# RNA polymerase subunit sigma-70 from Pirellulaceae and a 65-residue minibinder

The target is RNA polymerase subunit sigma-70 from Pirellulaceae; the sequence shown may be one domain of it.

Target sequence: MISTPDPSATNQASFAEAYIANQERLKGYVYSLIFDWNDAEEVFQRTSLGLWKKWDQFDSEREFLPWAFGMARIEAKRFLAEKGKQESMLSDAAMEALDQAMVDRSDGWNERLAALEQCVKKLPSQQRSLLWASYKKANTVEQIGQIFGLSANAVYKRLRRIREQLHQCIDLRIAMRGDGN

Starting minibinder sequence: MEITFDEVFKLVKQGNPKAIRVFFQAMIAISIVLSLPDSLDPKVRKELVDKLKEHLDKLVEELKQ

Modelled complex:
Amino acid sequence: MISTPDPSATNQASFAEAYIANQERLKGYVYSLIFDWNDAEEVFQRTSLGLWKKWDQFDSEREFLPWAFGMARIEAKRFLAEKGKQESMLSDAAMEALDQAMVDRSDGWNERLAALEQCVKKLPSQQRSLLWASYKKANTVEQIGQIFGLSANAVYKRLRRIREQLHQCIDLRIAMRGDGN
Amino acid sequence: MEITFDEVFKLVKQGNPKAIRVFFQAMIAISIVLSLPDSLDPKVRKELVDKLKEHLDKLVEELKQ
Repeated sequence: MISTPDPSATNQASFAEAYIANQERLKGYVYSLIFDWNDAEEVFQRTSLGLWKKWDQFDSEREFLPWAFGMARIEAKRFLAEKGKQESMLSDAAMEALDQAMVDRSDGWNERLAALEQCVKKLPSQQRSLLWASYKKANTVEQIGQIFGLSANAVYKRLRRIREQLHQCIDLRIAMRGDGN
Repeated sequence: MEITFDEVFKLVKQGNPKAIRVFFQAMIAISIVLSLPDSLDPKVRKELVDKLKEHLDKLVEELKQ
């Protein structure tokens, strides 16, 4: 209940803690939904305000992030409809995949981003270049192969191996930090 | 002109706000793709991955300016 008289000091402290712990992942989620950065910033602010206003409705025994993602979807859909851009929204199936990809982590988002940065920097130069090329929308697997002198199948296999190496590197770095690194 | 990860990292350390946005979006995109299950419908994977790449491409183009 948003009108609980003075739990607001304690309630606001609880909200601030949950929000600060999760705000970067929430921001990342919103920016995955809305590609225009100014629009995404607005949707993120609307989402954040909505979460604050409805904090007393949140069951603190449940996970904050799935609830916050639900709010973000509502605000993103409303915003895109207001702008006549509802076709820009991901399909329900793609949205579910995105939700799962961003909810499953128990560790801090900032810790994982820092680990990922270091792990990408540790990749051999050729692997780092191949990974980067794979995130350009215009590059088909065939075009990447032409750039790197590889067949399409070889590109696919190397990108899979790079992803496996990144998984291993990130997990190791997180474990080392948790063990007193 | 292509901007490398190394160039982006350098610009981030210098406090370039456009590079910080590129880095943030790149890390988000890579993290999401790493977490997608192998069993995911290829059409759904392509849709999601293409959206992430599209967002990143736009930020990289803004950085080049």

Every structure and every binding outcome described here is a model's prediction, not a measurement, and experiments could disagree.

## The third helix and the N-terminal loop

The first variant carries Glu47Thr, in the binder's third helix, and is expected to be a much weaker binder than the parent sequence, which at this point is the starting design. In the parent, Glu47 packs against the target's Leu90 and Ala94 and hydrogen-bonds to both the backbone and the side chain of the target's Ser91. Thr47 keeps no steady contact with the target. Threonine is shorter and uncharged, so it probably cannot replace what the glutamate does here. The starting design remains the parent.

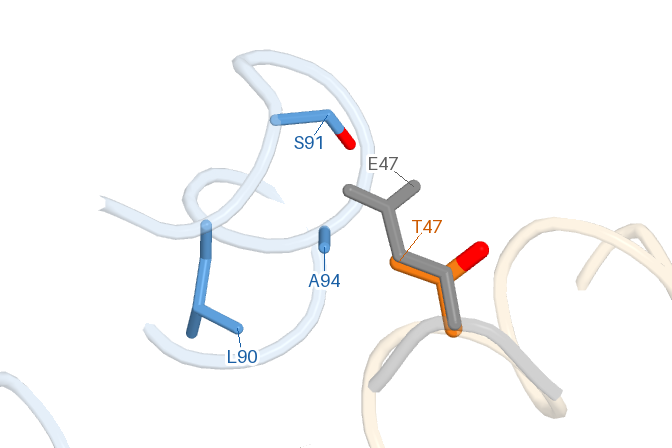
Close-up of Glu47Thr, with the old side chain in gray, the new one in orange and the target's Leu90, Ser91 and Ala94 in blue. The close-ups each come from a single predicted structure, whose polar contacts are dashed; the discussion ignores those that don't recur across predictions.

Glu2Val, in the loop at the binder's N-terminus, is expected to leave binding about unchanged. Neither the glutamate nor the valine has a steady contact with the target, which fits the flat result. Small contacts appear elsewhere, from the binder's Ser31 to the target's Trp109 and from the binder's Lys51 to the target's Met89, without a visible benefit. The parent sequence is kept.

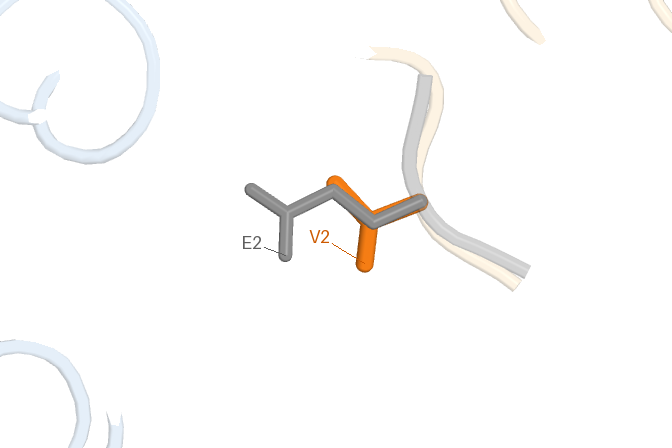
Close-up of Glu2Val, with the earlier binder laid onto the new pose and no target residue close enough to be drawn.

## The second helix, from Pro17 to Ile32

Ile32Phe, toward the end of the second helix, is predicted to make a weaker binder. Ile32 sits against the target's Leu98 and Met102, two nonpolar side chains. Phe32 turns up against the target's Ser32 and Trp109 instead. The larger aromatic ring probably does not fit where isoleucine does, and the contact it finds with Trp109 does not appear to compensate. The mutation is not carried forward.

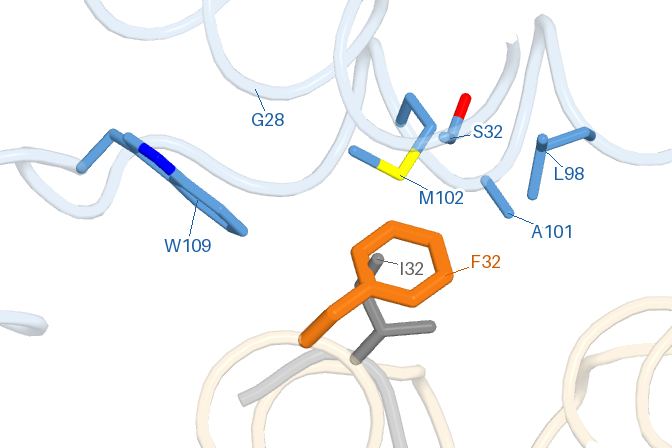
Close-up of Ile32Phe, with the target's Gly28, Ser32, Leu98, Ala101, Met102 and Trp109.

Pro17Glu lies near the start of the same helix, and the variant is expected to bind about as well as the parent sequence. Proline has no steady contact with the target at this position, and neither does glutamate. A side chain that does not reach the target can plausibly change from nonpolar to charged at little cost to binding. The parent sequence again stays as it is.

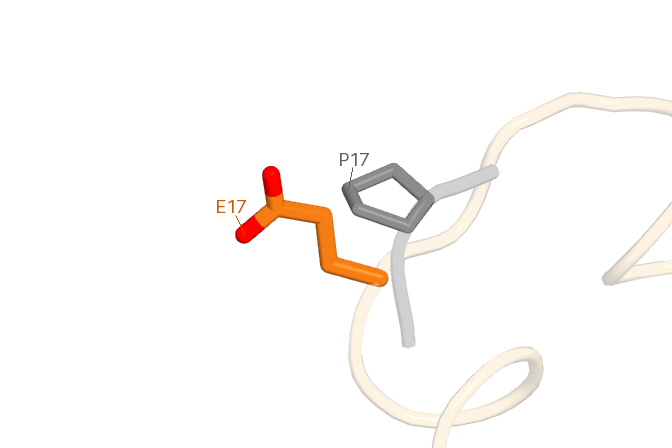
Close-up of Pro17Glu, with no target residue close enough to be drawn.

With Phe24Trp, also in the second helix, the variant is expected to be a stronger binder. Phe24 packs against the target's Trp37 alone. Trp24 keeps that contact and adds the target's Leu113 and Glu117. Nearby, the binder's Ser31 now touches the target's Trp109, and its Ile32 touches the target's Ser32. The likeliest reason is size: tryptophan offers a larger aromatic surface to the same region. Phe24Trp is carried forward, and this variant becomes the parent sequence.

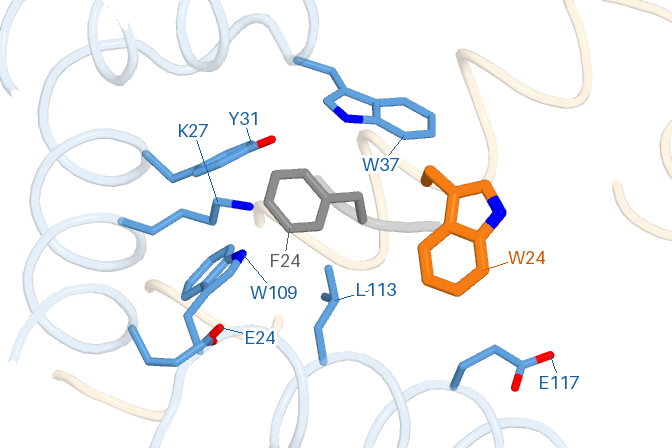
Close-up of Phe24Trp, with the target's Glu24, Lys27, Tyr31, Trp37, Trp109, Leu113 and Glu117.

## Glu47 and Ala29

Glu47Asp returns to the third helix, now with Trp24 in place, and is expected to give a weaker binder. Glu47 packs against the target's Leu90 and hydrogen-bonds to the backbone and side chain of the target's Ser91. Asp47 has only marginal contact with the target's Ser91 and Ala94. Aspartate keeps the negative charge but is one carbon shorter, so reach seems to matter here as well as charge. Contacts made by the binder's Trp24, Ser31 and Ile32 also thin out. The parent sequence is unchanged.

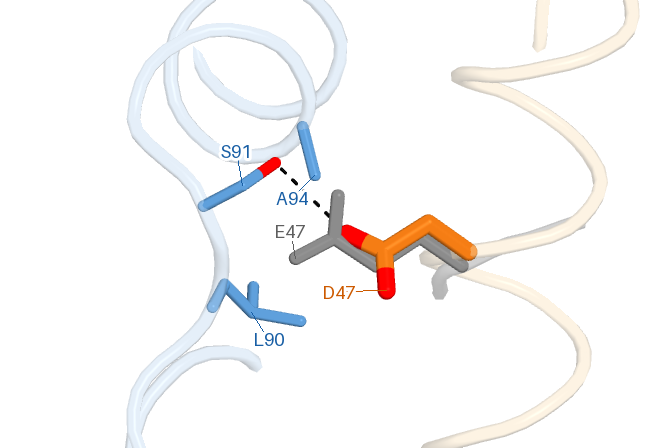
Close-up of Glu47Asp, with the target's Leu90, Ser91 and Ala94.

Ala29Met, in the middle of the second helix, is predicted to be a much weaker binder. Ala29 packs against the target's Tyr135, whereas Met29 hardly meets it. Some contacts are gained elsewhere, including one between the binder's Ser35 and the target's Ala101, but others are lost, including that of Trp24 with the target's Glu117. The long methionine side chain is probably too bulky for a place that suits alanine. The mutation is dropped.

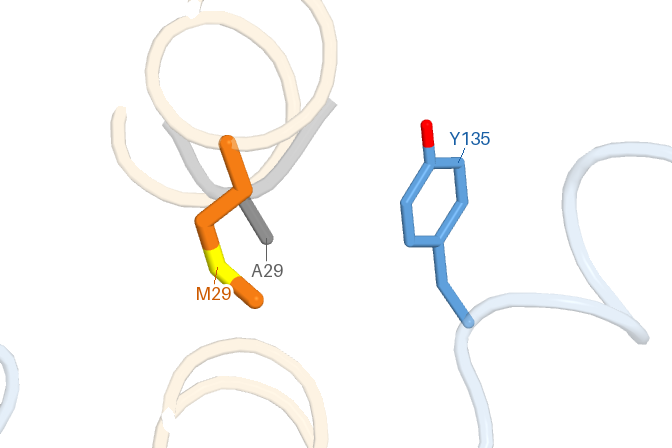
Close-up of Ala29Met, with the target's Tyr135.

Ala29Leu tests another larger nonpolar residue at the same position, and this variant too is expected to be a weaker binder, though the drop is less severe than with methionine. Leu29 does keep its packing against the target's Tyr135, so the loss cannot be put down to that contact disappearing. Excess bulk remains a reasonable inference, since both larger side chains do worse than alanine. Ala29 stays in the parent sequence.

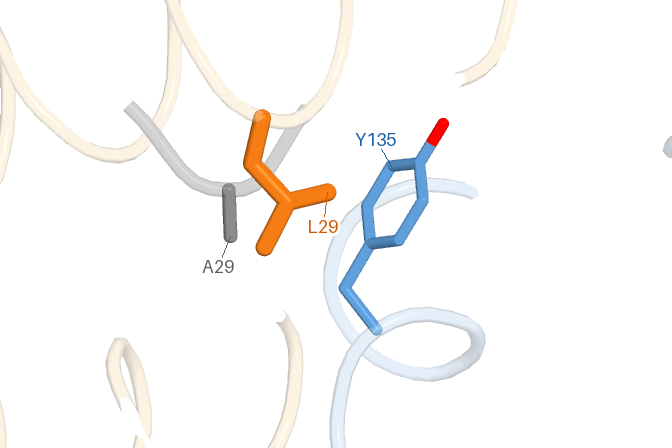
Close-up of Ala29Leu, with the target's Tyr135.

## Two lysines of the third helix

Lys53Tyr is expected to be a much weaker binder than the parent sequence. The side chain of Lys53 hydrogen-bonds to the backbone of the target's Ser134 and packs against the target's Tyr135 and Lys137. Tyr53 packs against all three residues but makes no hydrogen bond. Losing that polar link may be part of the cost, and added aromatic surface does not seem to make up for it. The parent sequence is retained.

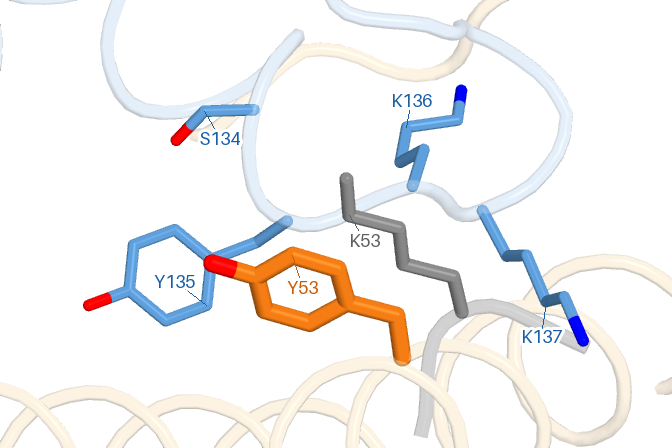
Close-up of Lys53Tyr, with the target's Ser134, Tyr135, Lys136 and Lys137.

Lys51Ser, two residues earlier, is predicted to bind about as strongly as the parent. That is a surprise from the contacts alone: Lys51 packs against the target's Phe35, Ser88 and Leu90 and hydrogen-bonds to the backbone of the target's Glu87, while Ser51 makes only slight contact with the target's Ser32, Phe35 and Leu90. Trp24 also loses its contacts with the target's Leu113 and Glu117. Gains by the binder's Ile32, Ser35 and Glu47 may offset these losses, but the contacts do not settle the matter. The serine is not carried forward.

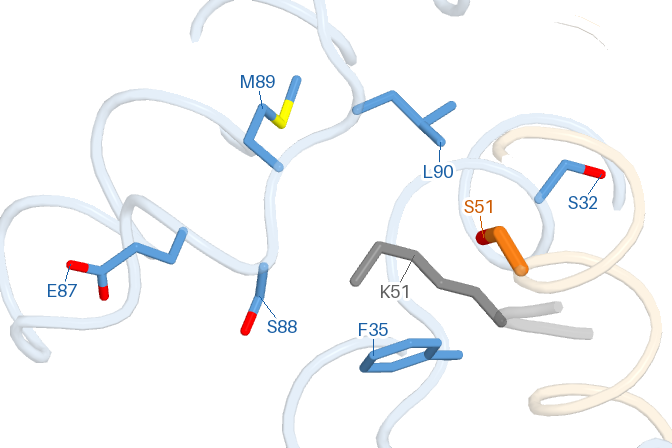
Close-up of Lys51Ser, with the target's Ser32, Phe35, Glu87, Ser88, Met89 and Leu90.

## The second helix, Ile30, Gln25 and Arg21

Ile30Leu looks like a modest swap, yet the variant is expected to be a much weaker binder. Both side chains pack against the target's Leu116, Leu131 and Tyr135, and the only other change is that the binder's Leu40 loses its contact with the target's Ala97. These contacts do not explain so large an effect. Leucine and isoleucine match in size and polarity but branch at different points, so a difference in shape is possible. Ile30 stays.

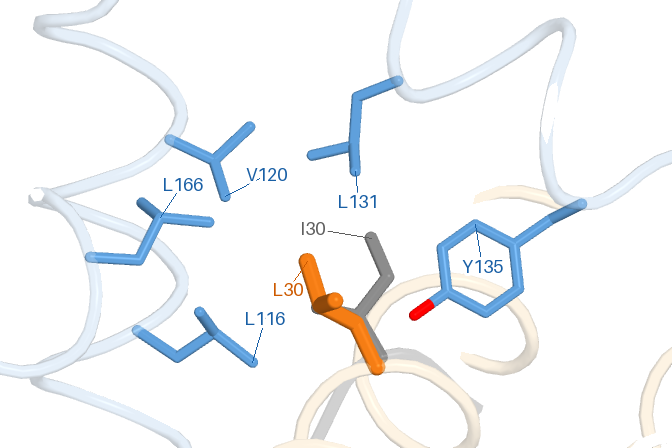
Close-up of Ile30Leu, with the target's Leu116, Val120, Leu131, Tyr135 and Leu166.

Gln25Phe, next to Trp24, gives a variant expected to be a stronger binder than the parent sequence. The side chain of Gln25 hydrogen-bonds to the backbones of the target's Phe35 and Trp37 and packs against the target's Asp36. Phe25 gives all of that up and packs against the target's Tyr31 and Ser32. Trp24 shifts too: it gains a hydrogen bond to the target's Glu24 and packing on Glu24 and Lys27, while leaving the target's Leu113 and Glu117. Aromatic packing on Tyr31 may be worth more here than the lost hydrogen bonds. Gln25Phe joins Phe24Trp in the new parent sequence.

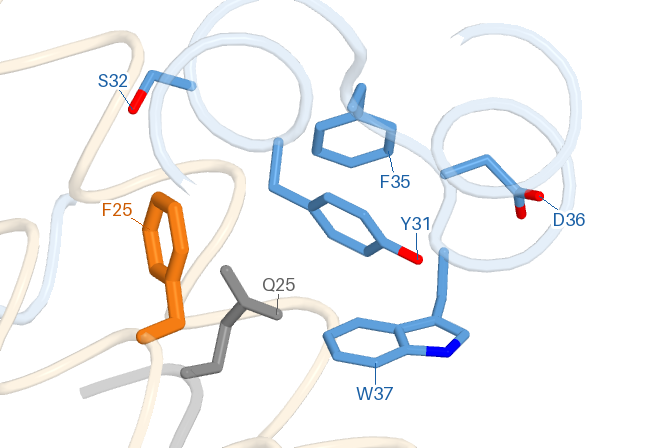
Close-up of Gln25Phe, with the target's Tyr31, Ser32, Phe35, Asp36 and Trp37.

Arg21His, near the start of the second helix, is predicted to be a weaker binder. Arg21 packs against the target's Trp37; His21 does the same and also reaches the target's Tyr31. The local count therefore favors histidine, but Trp24 loses its own packing on Trp37. That loss at a neighboring aromatic contact may account for some of the decline. The parent sequence keeps Arg21.

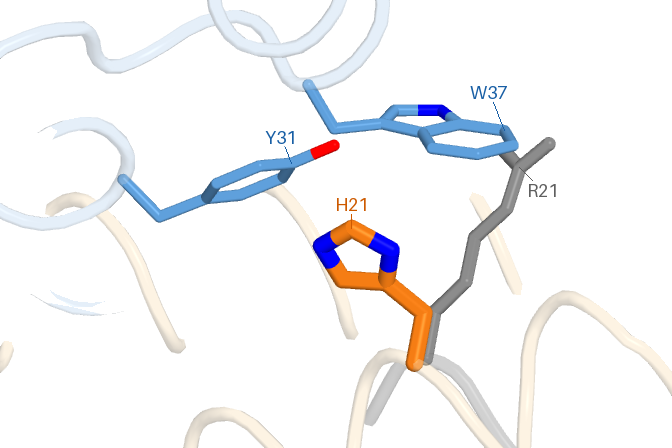
Close-up of Arg21His, with the target's Tyr31 and Trp37.

## The loop after the second helix, and Leu48

Leu36Ser falls in the loop that follows the second helix, and the variant is expected to be a much weaker binder. Leu36 packs against the target's Ala97. With serine, the model no longer settles on a reliable placement of the binder, so no new contacts can be read for Ser36. Swapping a nonpolar side chain for a small polar one probably removes useful packing at this spot. The mutation is set aside.

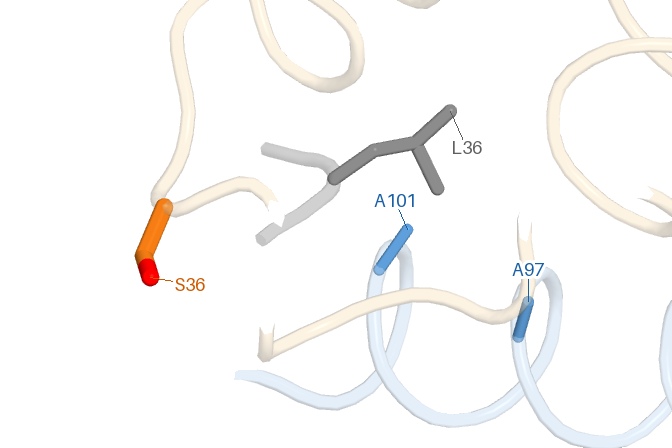
Close-up of Leu36Ser, with the variant laid onto the earlier design's pose and the target's Ala97 and Ala101 drawn.

Leu48Pro, within the third helix, is also expected to be a much weaker binder. Leu48 packs against the target's Ala97 and Leu98, while Pro48 packs against the target's Leu90 and Ala94. A salt bridge appears between the binder's Asp38 and the target's Arg163, but Arg21 loses the target's Trp37, and Trp24 loses the target's Glu24. Proline tends to disrupt a helix when placed inside one, which is the likely trouble here. Leu48 is retained.

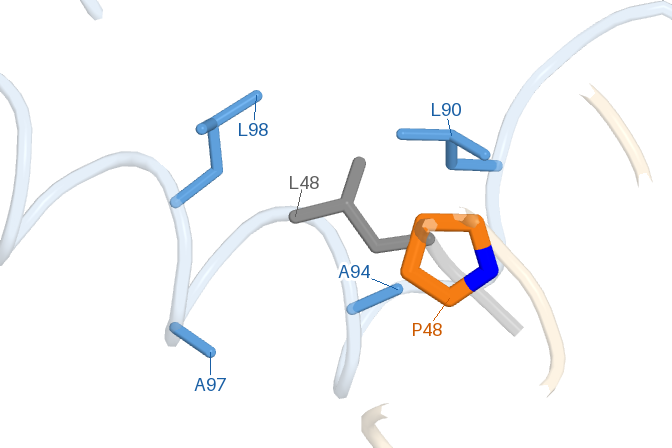
Close-up of Leu48Pro, with the target's Leu90, Ala94, Ala97 and Leu98.

## The end of the second helix, and Glu54

Leu34Arg, close to the end of the second helix, is predicted to be a much weaker binder. Leu34 packs against the target's Arg163, Leu166 and His167, and its backbone hydrogen-bonds to His167. Arg34 keeps a hydrogen bond to His167 but loses the packing. Placing a positive charge near the target's positively charged Arg163 is probably unfavorable. The parent sequence does not change.

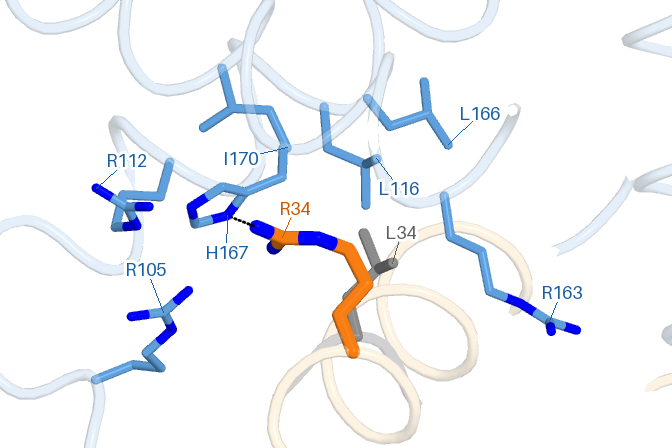
Close-up of Leu34Arg, with the target's Arg105, Arg112, Leu116, Arg163, Leu166, His167 and Ile170.

Glu54Asp, in the third helix, is expected to perform on a par with the parent. Glutamate and aspartate both pack against the target's Phe35 and Lys137, and both form a salt bridge with Lys137. The shared negative charge plausibly explains the even result. Slight shifts elsewhere, with His55 gaining the target's Tyr31 and Trp24 losing its packing on the target's Glu24, do not tip the balance. The parent sequence stands.

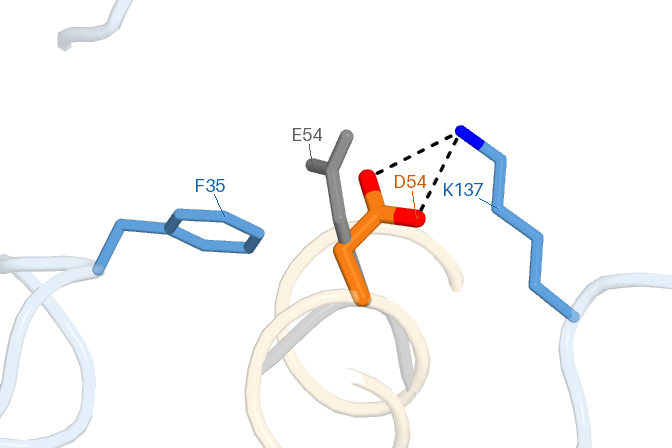
Close-up of Glu54Asp, with the target's Phe35 and Lys137.

## The best design

The best design overall is the starting sequence with Phe24Trp + Gln25Phe, and it is expected to be a much stronger binder than the starting design.

Best minibinder sequence: MEITFDEVFKLVKQGNPKAIRVFWFAMIAISIVLSLPDSLDPKVRKELVDKLKEHLDKLVEELKQ

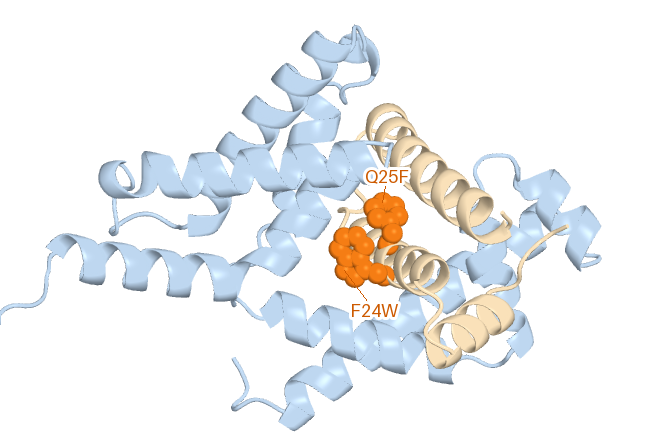
The whole complex of the best design, with the target in pale blue, the binder in pale orange and the side chains that differ from the start, Trp24 and Phe25, as orange spheres.

## What this target wants from a binder

The predictions favor a second helix that presents broad aromatic side chains to the target's Tyr31 and Trp37. Tryptophan at 24 and phenylalanine at 25 each bring a predicted gain when added, the second with Trp24 already present. Arg21 beside them is better left alone than changed to histidine.

Farther along that helix, fit appears to count for more than bulk. Position 29, facing the target's Tyr135, favors alanine over leucine or methionine. Isoleucine is preferred to leucine at 30, although the contacts do not show why, and to phenylalanine at 32. Leucine suits 34, near the target's Leu166, where arginine is predicted to be costly, and leucine at 36 is preferred to serine.

On the third helix, position 47 favors a glutamate that can reach the target's Ser91; aspartate and threonine both fall short. Lys53 is best kept for its polar link to the backbone of Ser134, and Leu48 should not become proline. At 54, either acidic residue seems to serve opposite Lys137.

Positions 2, 17 and 51 look more tolerant, each on the evidence of a single substitution. Glu2 deserves some caution: it is modelled in a salt bridge with the target's Lys136 in the best design, a contact absent when valine was tried. In general, the predictions advise against adding bulk where a small residue already fits, shortening a side chain that makes a key polar contact, or placing positive charge near Arg163.